Midway along a helical surface of FliT, a flagellar protein from Xanthomonadaceae, lies a leucine around which a nanobody gathers the hydrophobic side chains of its CDR3 loop. More nonpolar residues spread out on either side, bordered by charged and polar ones.

The FliT target sequence is: MSDAGQPALEAQLSALGSAVEAGELAEAAERMAEYDASLRRYIERTAPDTPVDGLRALLRMQNEVLLQMRGKQQAIGEALRQAYRQGNASRAYTSAETTP

The starting nanobody (VHH) sequence is: QVQLVESGGGLVQAGGSLRLSCAASGLIDSIKVMAWFRRAPGKEREFVAAIEWSGGSTYYADSVKGRFTISRDHAKNTVSLQMNSLRPEDTAVYYCAATNIDLGRLIDDPELYLFWGQGTRVTVSA

All structures and binding effects described here are computed, not measured. Numbering runs sequentially along each chain and follows no antibody scheme.

That central leucine is FliT's Leu59, met at the start by the binder's Ile101, Leu112 and Leu114. Farther along, the binder's CDR1 lays Leu27 against the target's Leu66, Leu67 and Arg70. Salt bridges link binder residues Asp29, Lys32 and Asp102 to FliT's Arg70, Asp36 and Arg40, respectively. Each candidate makes one substitution in the working design, the best sequence so far, and is compared with it.

## Position 114 in CDR3

The substitution p.Leu114Phe is predicted to weaken binding. The binder's leucine rests against FliT's Leu59 and Asn63, whereas the phenylalanine candidate cannot be placed on the target with confidence. Both side chains are hydrophobic, so the ring's size or shape may be the problem. Leucine stays.

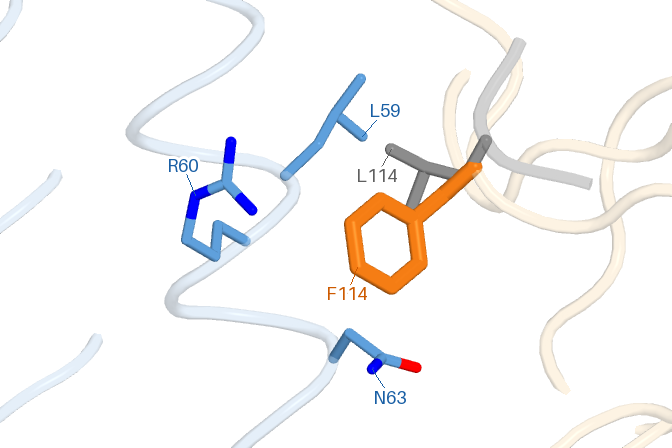
The p.Leu114Phe substitution, with the old side chain in gray, the new one in orange, and target residues Leu59, Arg60 and Asn63 in blue. Here and below, any dashes link polar atoms that lie close in one sampled model; some don't hold up in repeat predictions, and the text doesn't count them.

## Position 52 in CDR2

Reversing a charge with p.Glu52Arg is predicted to be harmless. The glutamate only grazes FliT's Arg40. Arginine brings a like charge close to that residue, and the binder's Asp102 stops packing against it. These changes look costly but have little net effect, and the working design keeps glutamate.

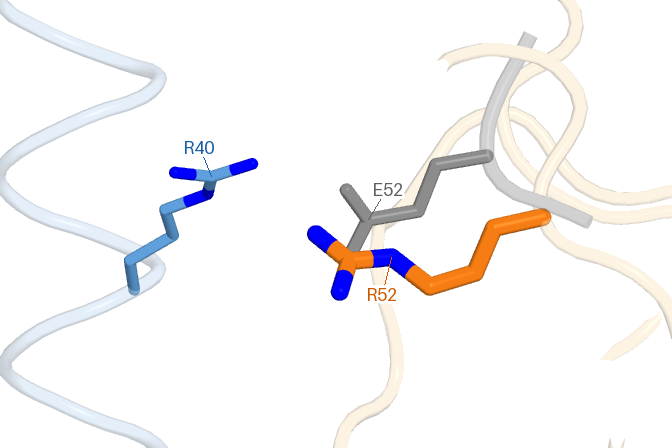
The p.Glu52Arg substitution beside the target's Arg40.

## Position 99 in CDR3

With p.Thr99Asp, predicted binding is essentially unchanged. Threonine sits at the fringe of FliT's Leu59, while aspartate makes fuller contact, and the binder's Leu112 also reaches the target's Val52. A carboxylate against a hydrocarbon side chain probably earns little. Threonine is retained.

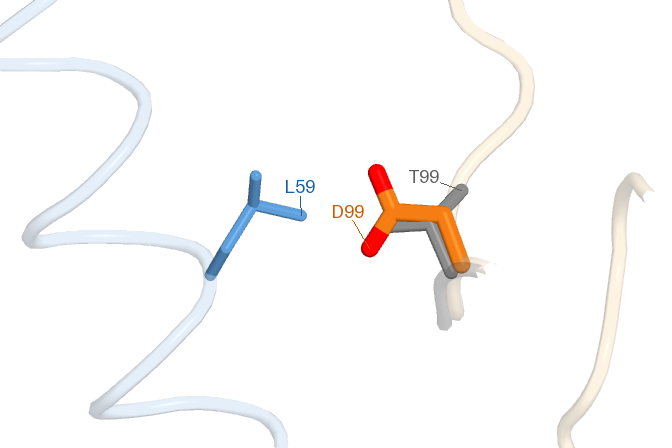
A close view of p.Thr99Asp and FliT's Leu59.

## Position 105 in CDR3

The charge reversal p.Arg105Glu is computed to be neutral. Either side chain leans on FliT's Ala47, a contact that plausibly needs only the nonpolar stem they share. Elsewhere, the binder's Leu112 picks up the target's Val52, while the binder's Asn100 lets go of the target's Leu66. The substitution is not carried forward.

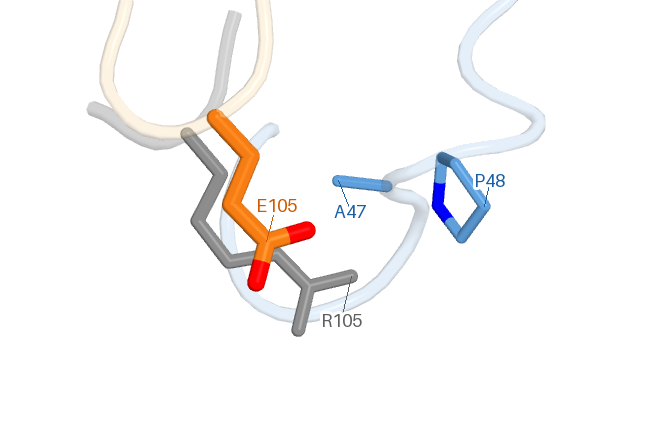
FliT's Ala47 and Pro48 alongside p.Arg105Glu.

## Position 115 in CDR3

The p.Phe115Tyr candidate matches the working design in silico. Phenylalanine hardly reaches FliT's Asn63, and tyrosine forms a hydrogen bond to it. However, the binder's Gln1 loses its own bond to that asparagine and its contact with the target's Leu67, and the backbone hydrogen bond from the binder's Asn100 to FliT's Gln62 disappears. The gain and losses may cancel, and phenylalanine stays.

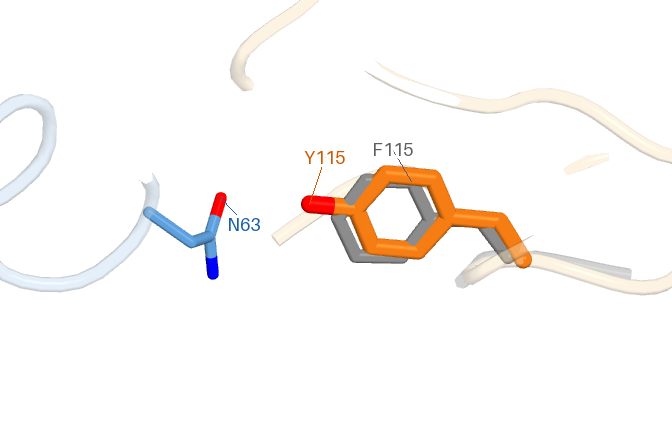
The p.Phe115Tyr substitution with the target's Asn63.

## Position 112 in CDR3

Introducing p.Leu112Glu is predicted to impair binding severely. Leucine sits against FliT's Leu55 and Leu59, and with glutamate no reliable bound arrangement emerges. A likely reason is the cost of pulling a charge out of water onto a nonpolar patch. The working design keeps leucine.

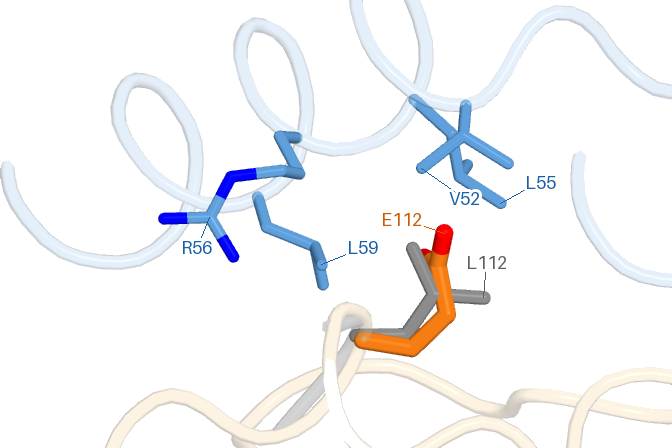
The p.Leu112Glu variant laid onto the earlier design's pose, with FliT's Val52, Leu55, Arg56 and Leu59.

## Position 27 in CDR1

The p.Leu27Lys candidate underperforms in silico. Leucine covers the target's Leu66, Leu67 and Arg70, but how the lysine version would sit is uncertain. Lysine would presumably suit the leucines less well while bringing positive charge toward the arginine. This candidate is set aside.

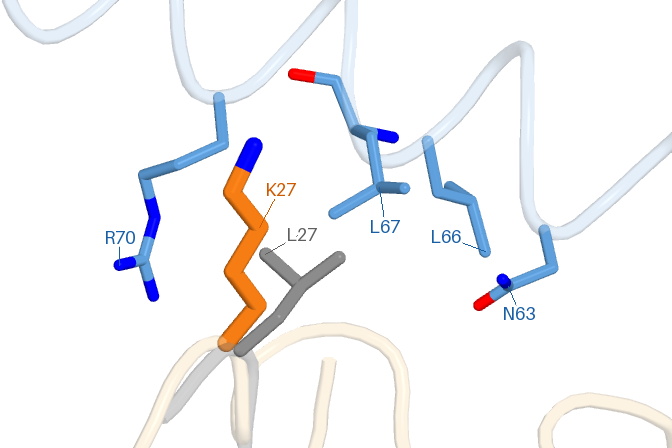
The p.Leu27Lys variant overlaid on the earlier design's pose, near FliT's Asn63, Leu66, Leu67 and Arg70.

## Position 111 in CDR3

Swapping acid for amide with p.Glu111Gln is predicted to strengthen binding. Glutamate only skims FliT's Val52 and Arg56, whereas glutamine settles against the valine and makes a backbone hydrogen bond to the arginine. A neutral side chain may be easier to seat beside nonpolar surface.

Other contacts shift too. The binder's Leu106 reaches FliT's Pro48, and the binder's Asn100 trades packing against the target's Leu66 for a hydrogen bond to the target's Asn63. Framework residue Gln1 releases FliT's Asn63 and Leu67. This candidate becomes the working design.

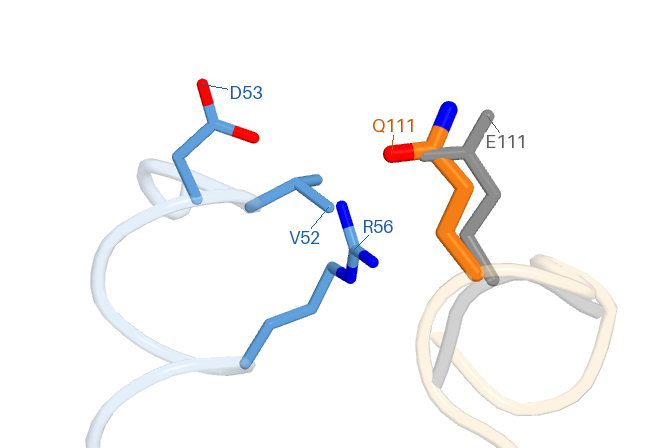
The p.Glu111Gln substitution among the target's Val52, Asp53 and Arg56.

## Isoleucine at position 99

The substitution p.Thr99Ile is computed to be strongly unfavorable. Threonine has only marginal contact with FliT's Leu59, yet replacing it leaves no trustworthy model of the complex. Since aspartate is tolerated, the loop may need a small polar residue here to hold its shape. Threonine remains.

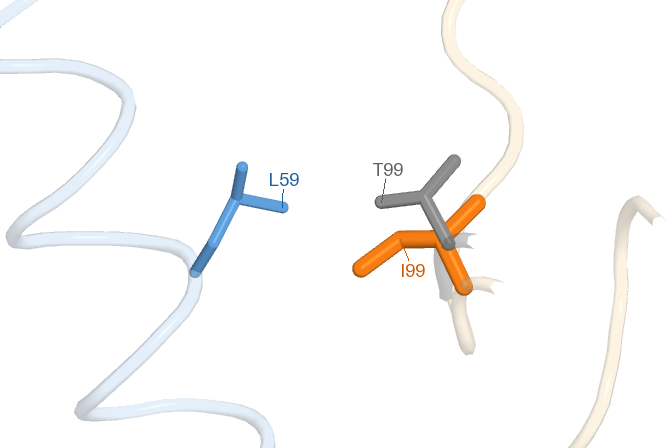
FliT's Leu59 next to p.Thr99Ile.

## Position 103 in CDR3

Making p.Leu103Tyr is predicted to be very harmful. Leucine merely brushes the target's Ile43, and the tyrosine candidate finds no convincing placement. So slight a contact does not explain the loss, though a larger, more polar side chain might disturb the loop's own packing. Leucine is kept.

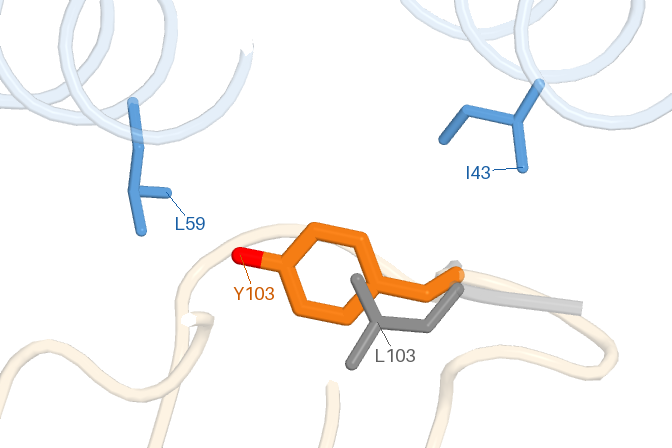
The p.Leu103Tyr substitution with FliT's Ile43 and Leu59.

## Valine at position 106

Shortening a CDR3 side chain with p.Leu106Val is predicted to weaken binding greatly. Leucine nestles among FliT's Ile43, Ala47, Pro48 and Thr50, where a helix gives way to a loop. The valine candidate has no dependable binding geometry, perhaps because its shorter side chain cannot span that surface. It is dropped.

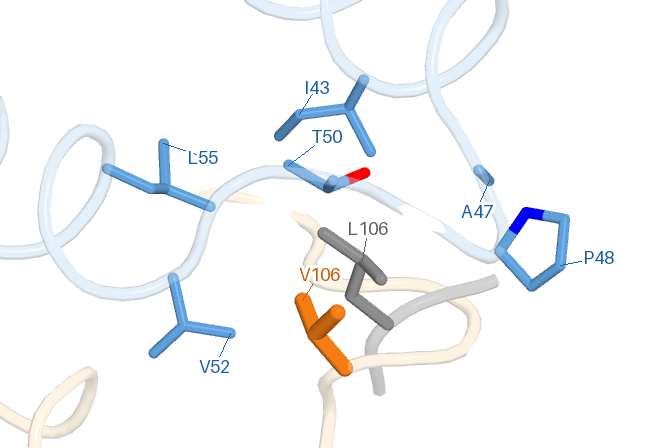
The p.Leu106Val substitution amid the target's Ile43, Ala47, Pro48 and Thr50.

## Phenylalanine at position 106

Going larger with p.Leu106Phe is computed to be unfavorable, though less so than valine. The ring keeps leucine's contacts with FliT's Ile43, Pro48 and Thr50 but misses Ala47, and the binder's Asn100 loses its hydrogen bonds to the target's Gln62 and Asn63. Together, the two replacements suggest that shape matters here as well as hydrophobicity. Leucine stays.

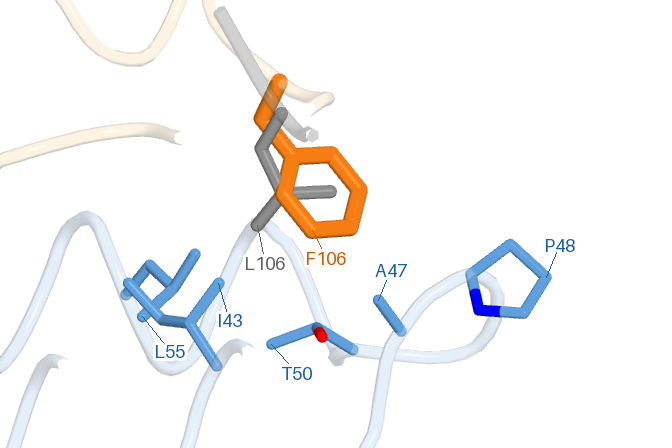
FliT's Ile43, Ala47, Pro48 and Thr50 around p.Leu106Phe.

## Aspartate at position 111

The substitution p.Gln111Asp is predicted to impair binding. Glutamine's packing against FliT's Val52 and backbone bond to Arg56 fade to glancing contacts, and the binder's Leu106 loses the target's Pro48. Both acids now trail the amide, which suggests that negative charge is unwelcome despite the nearby arginine. Glutamine is retained.

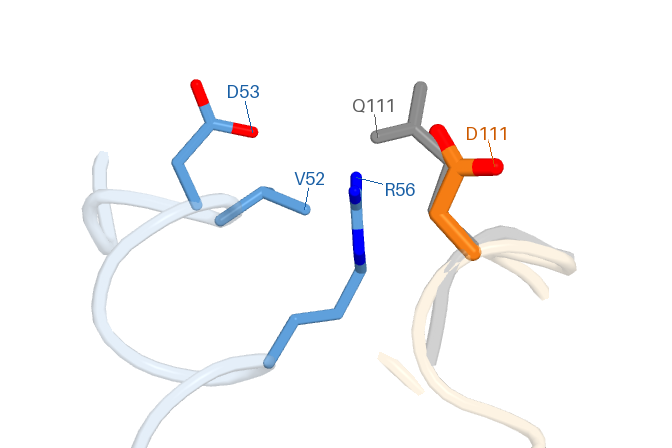
A close view of p.Gln111Asp with FliT's Val52, Asp53 and Arg56.

## Position 109 in CDR3

The p.Asp109Asn candidate outperforms the working design in silico. Aspartate and asparagine both make only faint contact with FliT's Val52, so the contacts do not explain the gain. Removing a charge might help the loop's conformation or electrostatics. Asn109 joins Gln111 in the working design.

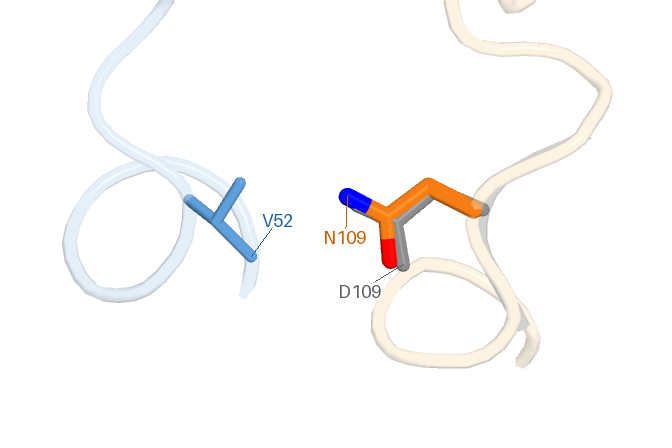
The p.Asp109Asn substitution near the target's Val52.

## Position 102 in CDR3

With p.Asp102Trp, binding is predicted to improve greatly. Although the aspartate forms a salt bridge in the starting complex, in the working design it only grazes FliT's Arg40 and Ile43. Tryptophan lies across both and extends to the target's Glu44. Its broad ring probably covers the isoleucine together with the nonpolar stems of the charged residues.

The binder's Lys32 also packs against its salt bridge partner, FliT's Asp36, while the binder's Asn100 gives up its bond to the target's Asn63. Tryptophan is carried forward.

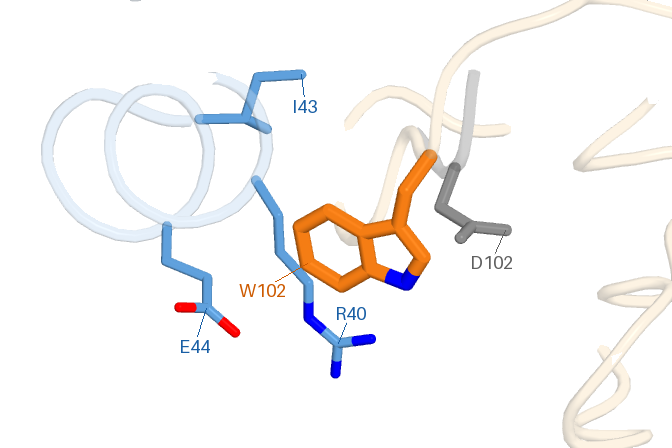
The p.Asp102Trp substitution beside FliT's Arg40, Ile43 and Glu44.

## Leucine at position 102

The p.Trp102Leu candidate underperforms by a wide margin in silico. Where tryptophan spans the target's Arg40, Ile43 and Glu44, leucine scarcely reaches the isoleucine, and the binder's Lys32 loses its packing against FliT's Asp36. Hydrophobicity alone seems insufficient without the ring's reach and area. Tryptophan stays.

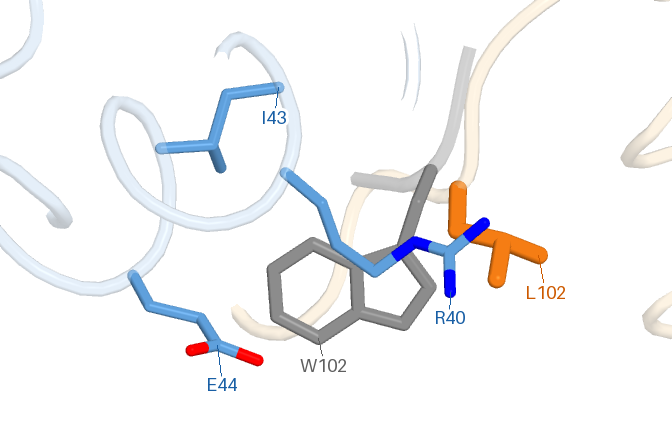
The target's Arg40, Ile43 and Glu44 with p.Trp102Leu.

## Histidine at position 115

Exchanging rings with p.Phe115His is predicted to be harmless. Like phenylalanine, histidine sits at the edge of FliT's Asn63, although the binder's Asn100 loses its backbone bond to the target's Gln62. This peripheral position appears to accept various aromatic side chains. The working design is unchanged.

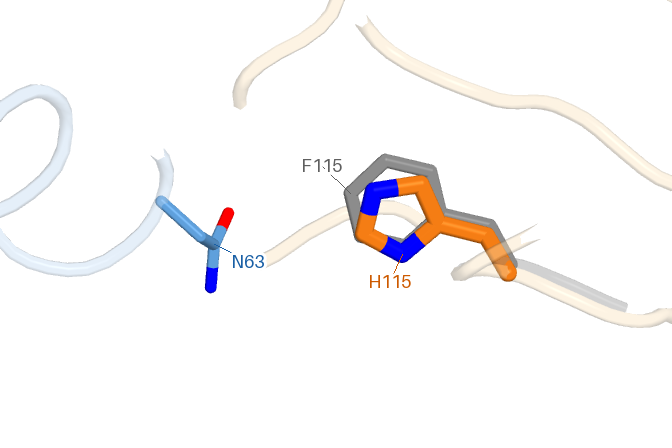
The p.Phe115His substitution next to FliT's Asn63.

## Arginine at position 99

The substitution p.Thr99Arg is predicted to weaken binding sharply. Threonine's light touch on FliT's Leu59 gives way to an arginine with no stable target contact. The binder's Asn100 and Leu112 gain contacts with that leucine, as does the binder's Leu103 with FliT's Ile43. However, the binder's Trp102 slips off that isoleucine, and its Lys32 loses both packing and salt bridge to the target's Asp36. As with isoleucine at this position, added bulk may distort the loop. Threonine is kept.

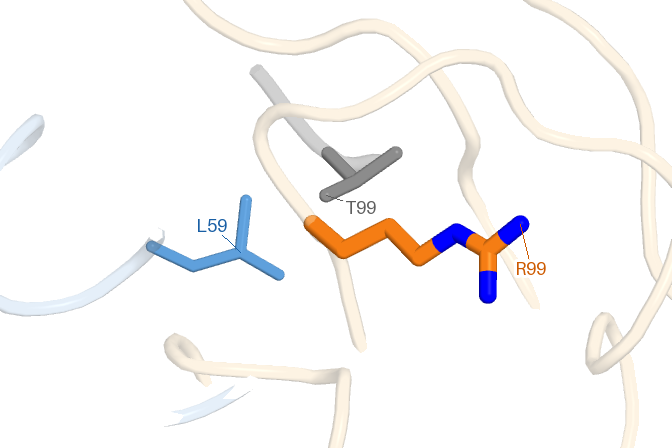
A close view of p.Thr99Arg and the target's Leu59.

## What FliT wants from a binder

The best design in the series carries p.Asp102Trp/p.Asp109Asn/p.Glu111Gln. It far outperforms the start in silico, and its interface is predicted with confidence.

Its sequence is: QVQLVESGGGLVQAGGSLRLSCAASGLIDSIKVMAWFRRAPGKEREFVAAIEWSGGSTYYADSVKGRFTISRDHAKNTVSLQMNSLRPEDTAVYYCAATNIWLGRLIDNPQLYLFWGQGTRVTVSA

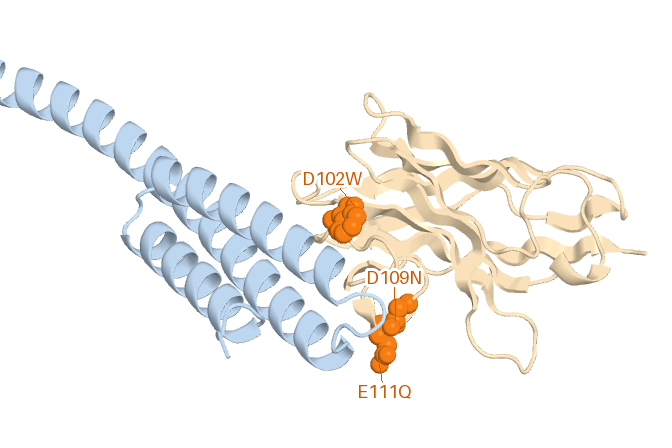
The whole final complex, with FliT in pale blue, the binder in pale orange, and the side chains changed by p.Asp102Trp/p.Asp109Asn/p.Glu111Gln as orange spheres.

The predictions favor a closely fitted hydrophobic surface, supplied mostly by CDR3. The binder's Ile101, Leu112 and Leu114 together cover FliT's Leu39, Val52, Leu55 and Leu59. Leucine is the best option tried at binder position 106, facing the target's Ile43 and the adjoining loop, and at position 27, facing FliT's Leu66, Leu67 and Arg70. The largest computed gain comes from a broad aromatic side chain at binder position 102, lying across the target's Arg40, Ile43 and Glu44.

Around that core, the favored design pairs its Lys32 with FliT's Asp36 and its Asn100 backbone with FliT's Gln62. Neutral amides are preferred to acids at binder positions 109 and 111, while positions 52, 105 and 115 tolerate the changes tried. In the binder, the predictions argue against charge at 27 or 112, aromatic rings at 103, 106 or 114, and smaller side chains in place of Trp102 or Leu106. They also favor keeping position 99 small and polar, even though it hardly meets the target.